# Reading the interface between a helical minibinder and an Acinetobacter protein

The starting design is a 94-residue minibinder whose three helices all lie against a largely helical stretch of its target, an Arc-like DNA binding domain-containing protein from an unclassified Acinetobacter. Every structure and binding outcome here is a computed prediction, and none comes from an experiment.

Target sequence: MSNQTDHTIVRLRVPPELKKQIEEAAEYNNRSQSAEMVARLEKSFDTSIDSDLVKDIKITMLQNQLSESMKMMDILHGYFNSMLHGKQDEYMETVFSKYPTLKEIYESNDDLSKKTD

Starting design: DDDEIEKVIEPIEEFMEKKAKITSEVKKEAKKIDKDDDDSDVEDKVYEKLEKTFEDIKKSFEEIGERAAKIGDKKPWRRMPRLLLAFLFLLDNQ

Computed backbone of the complex, before any changes:
């Protein structure tokens, strides 16, 4: 079992002014923007666990993730029900039409090593 | 084959009901935090419950994908591991 689950990717919408500050700080500290952000977030938790702003942001992010995950469970439920009727291809066409970002990720997960056919 | 599909559907329905109840309870607790002036312990509990609930959902996706992979010689089942990987990617990249 890989230990890669110790590190995850999180996306944030960042205002242009904050993005510039991150870029400048990362350059000053001679490290990537990702490393700069992680370091500042880790420090924020060490010294500002009681920070209302950081906690509000994290709770909001988790609430959004839960909402999206419930949509994904609903898609799974619909897919298996469509399989009972042999309509799974038609169902997935509808899902991909409704959720084009999901379609893009699904298609990008195609294993390139399987191109040999 | 319908029997294998039903074996996947039943746990999904149970999981969805359980997680919807937990999500509603957590939203109620979060609203109480907004009204209380000094509630850092309550905020920590809400955060922990949200995080645990999210991890439980990701684990359920992995378990469903593993079951589908074990059945996976059949054409309609082969789509599921790929779809669940896409779900996990989207959840990890929010």
């Amino acid at each position: 079992m890989s230990n890669q689950t110790d590190h995850t990717i999180v996306r944030l919408r960042v205002p242009p002014e904050l993005k510039k500050q991150i870029e400048e700080a990362a350059e000053y500290n001679n490290r990537s923007q990702s490393a700069e952000m992680v370091a500042r977030l880790e420090k924020s938790f060490d010294t500002s666990i009681d920070s209302d702003l950081v906690k509000d942001i994290k709770i909001t992010m988790l609430q959004n993730q839960l909402s999206e995950s419930m949509k994904m469970m609903d898609i799974l439920h619909g897919y298996f029900n469509s399989m009972l009727h042999g309509k799974q291809d038609e169902y997935m066409e509808t899902v991909f039409s409704k959720y084009p970002t999901l379609k893009e990720i699904y298609e990008s997960n195609d294993d390139l090593s399987k191109k040999t056919d | 084959d319908d029997d294998e599909i039903e074996k996947v559907i039943e746990p999904i329905e149970e999981f969805m009901e359980k997680k919807a109840k937990i999500t509603s309870e957590v939203k109620k607790e979060a609203k109480k935090i907004d009204k209380d002036d000094d509630d850092s312990d309550v905020e920590d509990k809400v955060y922990e419950k949200l995080e645990k609930t999210f991890e439980d959902i990701k684990k359920s996706f992995e378990e469903i994908g593993e079951r589908a992979a074990k059945i996976g010689d059949k054409k309609p089942w082969r789509r599921m591991p790929r779809l669940l990987l896409a779900f996990l990617f989207l959840l990890d990249n929010q």

Binder helix 1 rests on the target's M73, H77 and F80. Helix 2 follows the target from K55 to F80, covering I59, L62 and L66 along the way. Helix 3 sets nonpolar side chains against the target's M72, L76, L102, I105 and Y106, and its arginines pair with the target's D89 and D110. Each mutant is built on the running best and compared with it, and replacements always refer to binder residues.

## Helix 3 and its neighbor, helix 2

Q: What does R79→E do in helix 3?

A: It is predicted to be tolerated, and the starting design remains the running best. R79 forms a salt bridge with the target's D89 and lies against its Y79, M92 and Y106. Glutamate only grazes the two tyrosines. Since even a charge reversal makes little difference, the bridge appears dispensable.

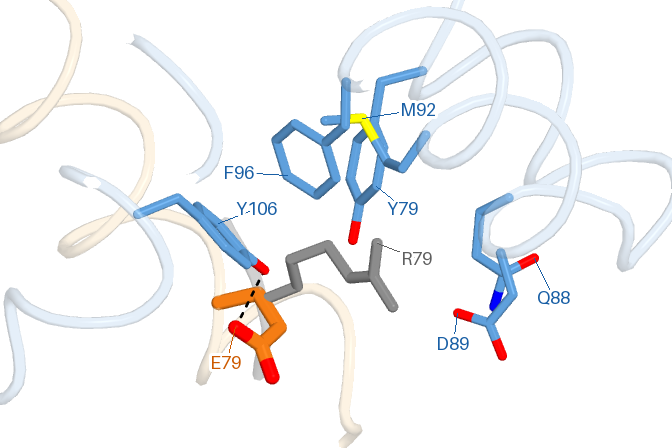
R79→E beside the target's Y79, D89, M92 and Y106, with the old side chain in gray, the new one in orange and target residues in blue. Dashes in these pictures mark polar contacts in a single prediction; some don't hold up in repeat predictions, and the text doesn't count them.

Q: How about R79→Q at the same site?

A: Predicted binding is about the same, so the replacement is not kept. Neutral glutamine trades arginine's packing and salt bridge for a hydrogen bond to the target's D89, again suggesting that a positive charge is optional.

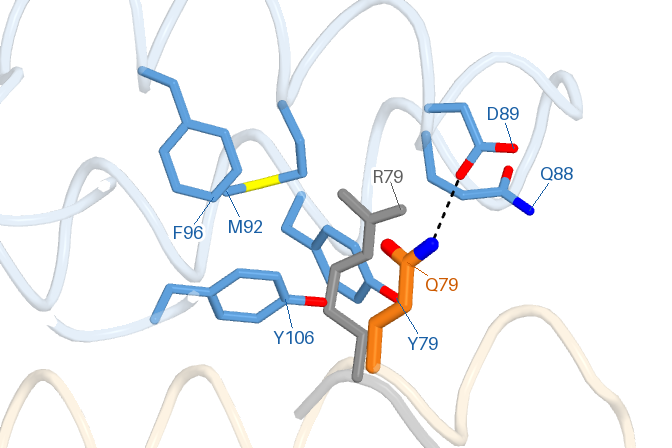
R79→Q with the target's Y79, D89, M92 and Y106.

Q: What follows from L91→I, near the end of helix 3?

A: The mutant scores level with the running best and is set aside. L91 touches the target's E68, S69 and M72, and its backbone hydrogen-bonds to target Q65. Isoleucine holds on to M72 alone. A new salt bridge from binder K19 to target D74 may offset the loss.

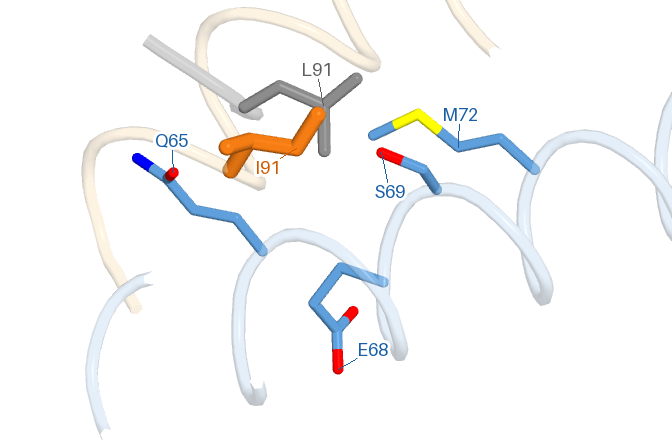
L91→I with the target's Q65, E68, S69 and M72.

Q: What is the effect of I64→T in helix 2?

A: It is expected neither to help nor to hurt, and is not carried forward. Threonine retains isoleucine's contact with the target's F80 and adds target L76. Both side chains branch next to the backbone, which may let the smaller, more polar one stand in.

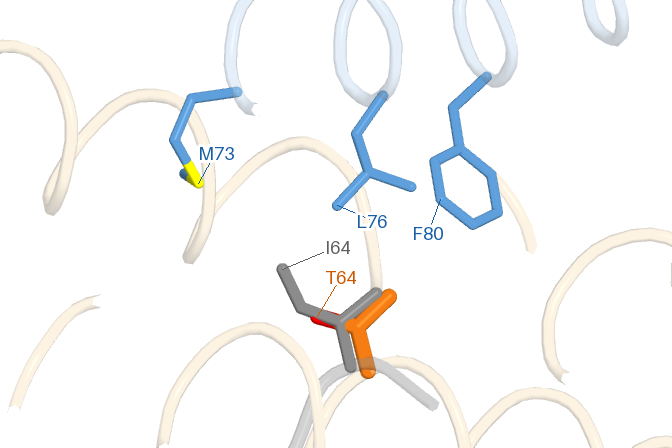
I64→T with the target's M73, L76 and F80.

Q: What happens when T53→G in helix 2 joins W77→I in helix 3?

A: The pair is predicted to be tolerated, leaving the running best as it is. Glycine gives up threonine's contact with the target's L66, while isoleucine keeps tryptophan's contact with target M83 but not F80. Neither lost contact seems essential.

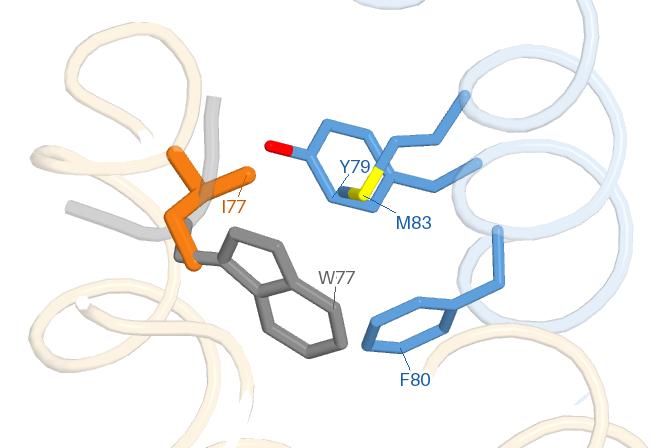
W77→I with the target's Y79, F80 and M83.

Q: How do L50→I in helix 2 and F87→V in helix 3 fare together?

A: Predicted binding is weaker, and the mutant is dropped. In the running best, L50 lies against the target's I59, L62, Q63 and L66, and F87 sits among its M72, I75, L76 and L102. The mutant cannot be placed reliably on the target. Valine may underfill the ring's space, or isoleucine may fit poorly at 50, but the effects cannot be separated.

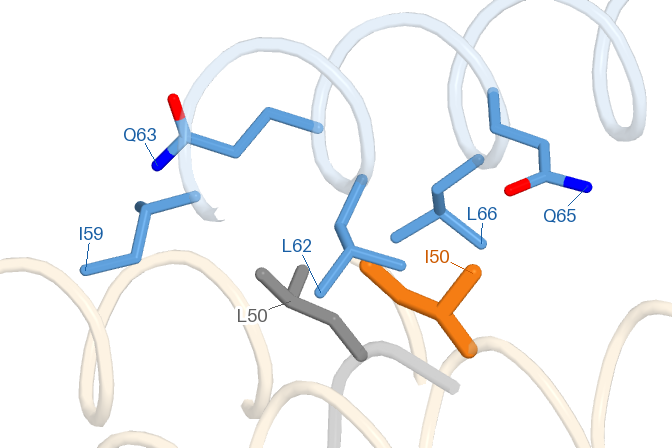
L50→I with the target's I59, L62, Q63 and L66.

## Around the target's helices and loop

Q: What comes of V8→L in helix 1 with P76→S in helix 3?

A: This mutant scores far below the running best and is discarded. V8 normally touches the target's F80. P76 rests on target M83 and Q88, with a backbone hydrogen bond to target Y79. No trustworthy arrangement emerges for the mutant, so crowding by leucine and loss of proline's rigidity both remain possible causes.

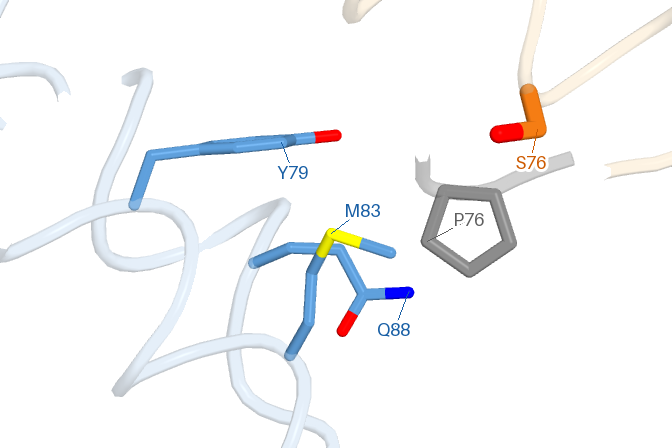
P76→S with the target's Y79, M83 and Q88.

Q: And E43→V in helix 2 with R82→Q in helix 3?

A: Predicted binding hardly moves, so neither is kept. Valine removes a negative charge near the target's D52 and D56 and still touches its K55. Glutamine loses R82's salt bridge to target D110 and its hydrogen bonds to the backbone of target Y106 and E107. Binder R79 now pairs with D110, so gains and losses may cancel.

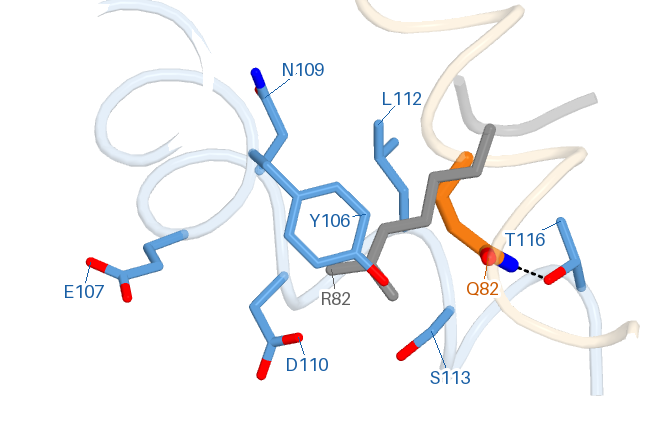
R82→Q with the target's Y106, E107, D110 and L112.

Q: What does F61→Q do in helix 2?

A: It is predicted to diminish binding and is not adopted. F61 covers the target's M72, M73 and L76, and with glutamine the binder's position becomes uncertain. A polar amide is probably a poor substitute for an aromatic ring on such a greasy surface.

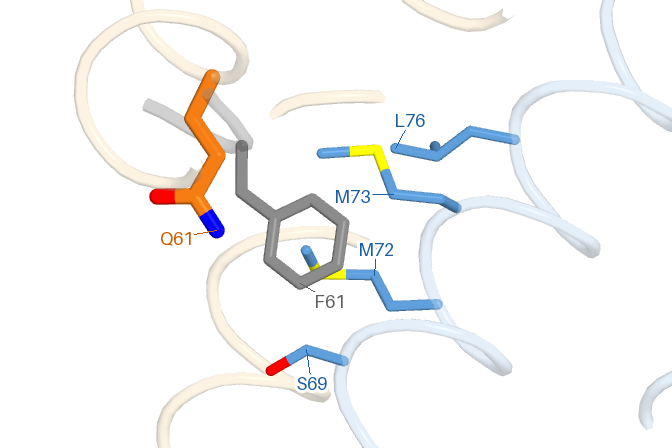
F61→Q with the target's S69, M72, M73 and L76.

Q: What about F15→L in helix 1 together with F87→W in helix 3?

A: The pair is predicted to be severely damaging, and the starting design stays in place. F15 ordinarily touches the target's M73, while F87 occupies the patch around target I75 and L102. There is no dependable model of the new contacts. Tryptophan could be too bulky, though this pair alone cannot show which replacement matters.

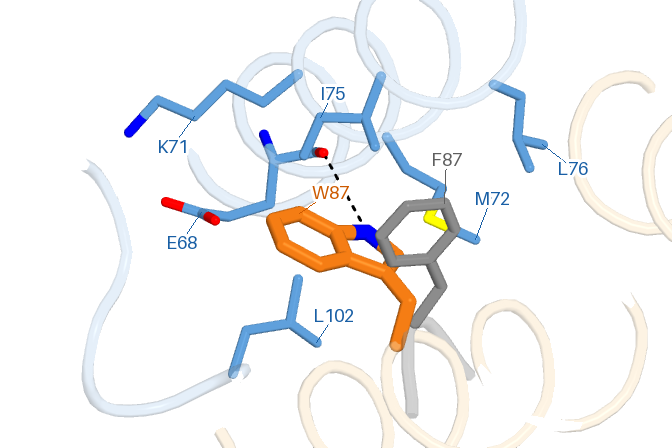
F87→W with the target's M72, I75, L76 and L102.

## Helix 1 and the face of helix 3

Q: How does I12→L fare in helix 1?

A: It is predicted to boost binding, and the mutant becomes the running best. I12 touches the target's M73, H77 and F80. Leucine keeps H77 and F80 and reaches target L76, while binder I57 picks up M73. Leucine branches farther from the backbone and suits helices well, which may improve the fit. The L76 contact is unlikely to be the whole story, since I12 also makes it in several mutants with unchanged outcomes.

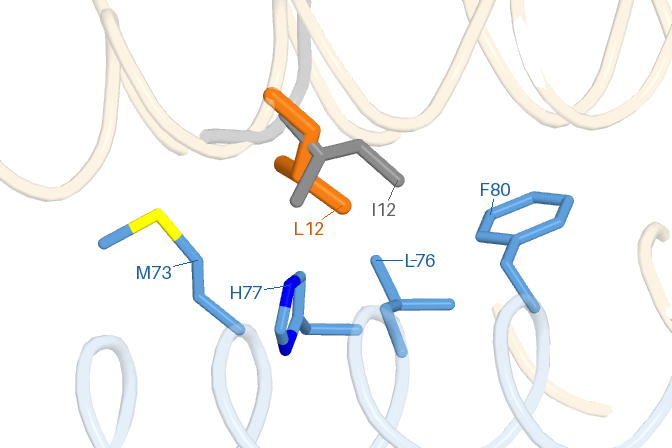
I12→L with the target's M73, L76, H77 and F80.

Q: What do M16→Y and A30→Q do, both in helix 1?

A: The mutant scores about even with the running best, and neither replacement is retained. Tyrosine preserves methionine's packing on the target's M73 and H77 and hydrogen-bonds to its D74. Q30 brushes target Q63, where alanine has no lasting contact. Meanwhile binder D2 and I5 lose touch with target L84, perhaps cancelling any gain.

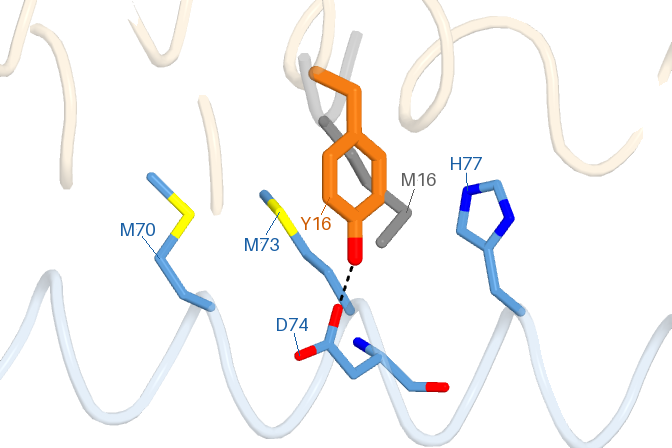
M16→Y with the target's M70, M73, D74 and H77.

Q: What happens with R79→Q and L85→Q together in helix 3?

A: Predicted binding is stronger, and both join L12 in the running best. Q79 gives up the salt bridge to the target's D89 and only skims that residue and target Y79 and Y106. Q85 leaves leucine's partner, target L112, and grazes target N109. These lighter contacts do not explain the gain. R79→Q alone makes little difference in the starting design, but the background has changed, so the credit stays with the pair.

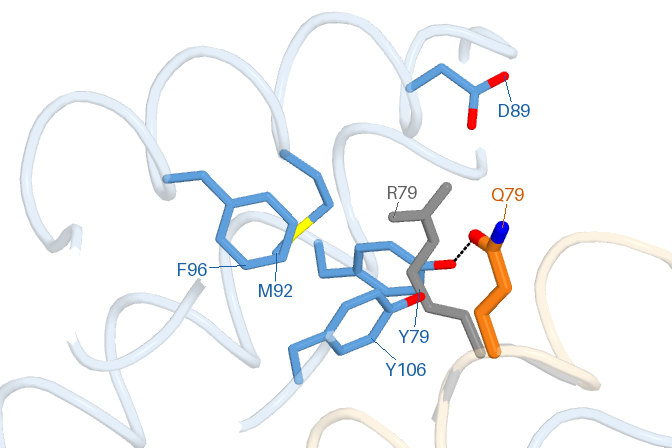
R79→Q with the target's Y79, D89, M92 and Y106.

Q: What is the result of E43→Y in helix 2 plus L83→D in helix 3?

A: The combination is expected to hurt badly and is rejected. Tyrosine removes the charge near the target's D52 and D56 and lies on its K55 and I59. L83 nestles among target M92, L102 and Y106, but aspartate keeps only Y106. The binder shifts, and its L12 loses target F80. A charge in a nonpolar site is the likelier culprit, though it is not tested alone.

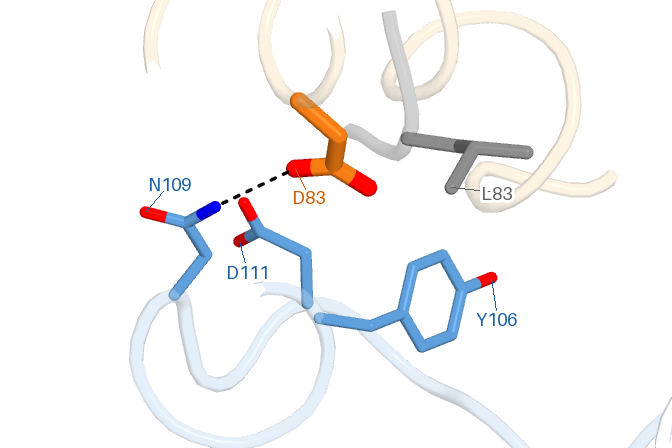
L83→D with the target's Y106, N109 and D111, the old binder overlaid on the new pose.

Q: What does F15→L do on its own in helix 1?

A: It is predicted to be advantageous and enters the running best. Leucine touches the target's M73 just as phenylalanine does, while binder K19 gains M73 and binder V26 gains target L66. The smaller side chain may let helix 1 settle closer. This casts suspicion on F87→W in the earlier pairing, although the background differs.

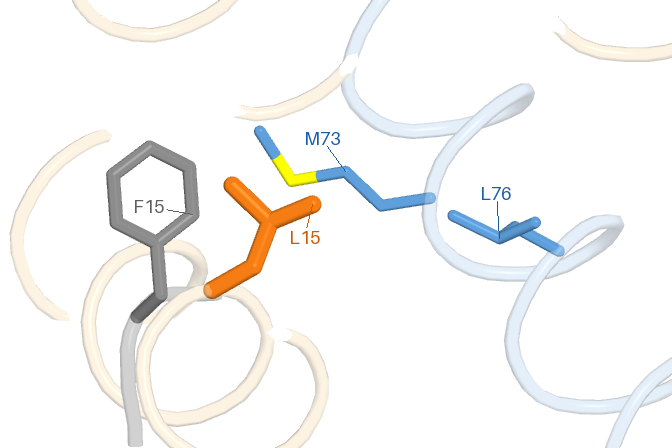
F15→L with the target's M73 and L76.

Q: How do E10→K and T23→Q fare, also in helix 1?

A: They are predicted to be tolerated, and the running best is unchanged. Position 10 makes no steady contact with either charge. The longer Q23 lies against the target's M70, which threonine only brushes, but the added contact brings no evident benefit.

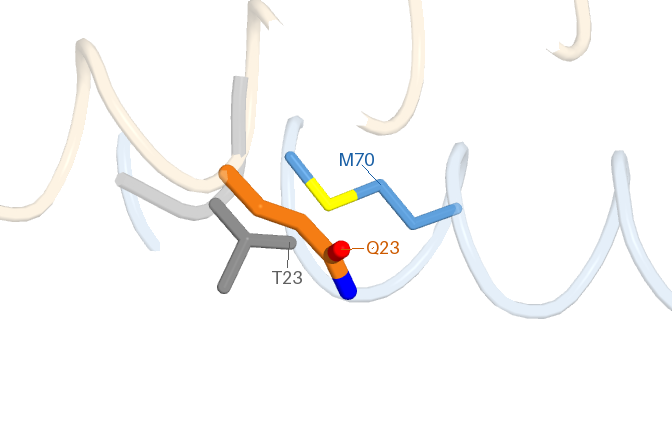
T23→Q with the target's M70.

Q: What does L91→I do in helix 3 of the present running best?

A: This time the mutant scores far below the running best, so leucine stays. Isoleucine keeps the target's S69 and M72 but loses its E68 and Q65, including the backbone hydrogen bond. Binder S40 also loses a hydrogen bond to target K55. Similar losses at position 91 are tolerated in the starting design, so local contacts do not explain the difference. The outcome appears to depend on the rest of the binder.

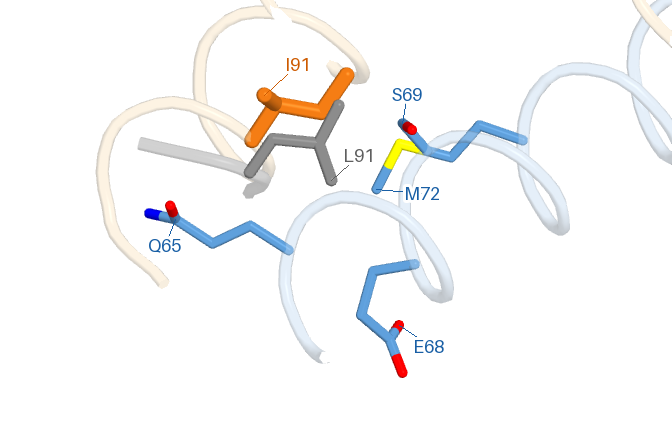
L91→I with the target's Q65, E68, S69 and M72.

Q: What about L83→Q in helix 3?

A: It is predicted to diminish binding sharply and is not kept. With glutamine in place of the leucine that meets the target's M92, L102 and Y106, the binder has no convincing placement. Taken with the aspartate mutant, this suggests that the site needs a nonpolar side chain and that even an uncharged polar one is costly.

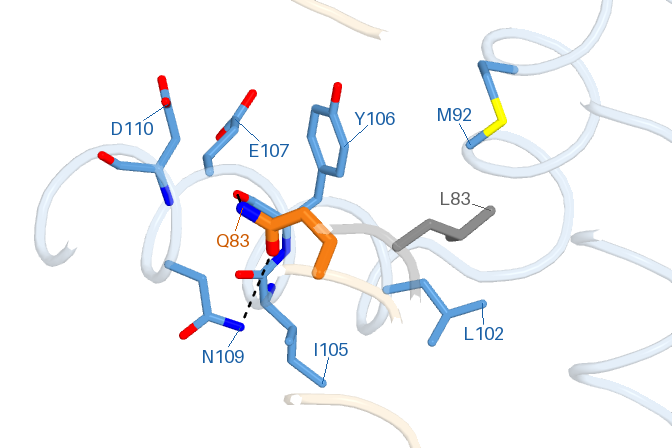
L83→Q with the target's M92, L102, I105 and Y106.

## The whole interface

The best design overall carries I12→L, F15→L, R79→Q and L85→Q. It scores far above the starting design in predicted binding, and its interface is modelled with confidence.

Final design: DDDEIEKVIEPLEELMEKKAKITSEVKKEAKKIDKDDDDSDVEDKVYEKLEKTFEDIKKSFEEIGERAAKIGDKKPWRQMPRLLQAFLFLLDNQ

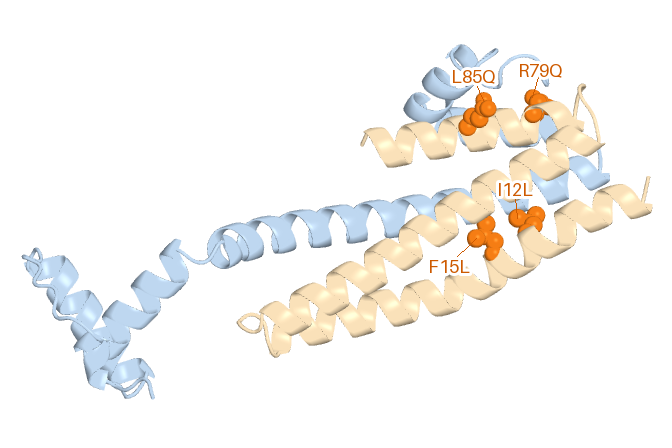
The final complex, with the target in pale blue, the binder in pale orange and side chains that differ from the start as orange spheres.

The predictions favor well-fitted nonpolar side chains across the target's helices. On binder helix 1, that means leucine at 12, against target L76, H77 and F80, and at 15, against target M73. They favor keeping binder F61 over target M72 and M73, and binder L83 among target M92, L102 and Y106, with polar replacements avoided at both. Binder L91 is best left beside target Q65 and M72, since isoleucine's tolerability depends on the background.

Binder F87 also looks worth keeping against target M72, I75 and L102, though the evidence against valine and tryptophan comes only from paired replacements. The same caution applies to binder V8, L50 and P76.

The salt bridges from binder R79 and R82 appear negotiable, and the predictions favor glutamines at 79 and 85 as a pair. Extra contacts from binder Y16 or Q23 bring no clear predicted gain in the mutants tried. This target seems to reward the shape of its partner's nonpolar face more than added charges or hydrogen bonds.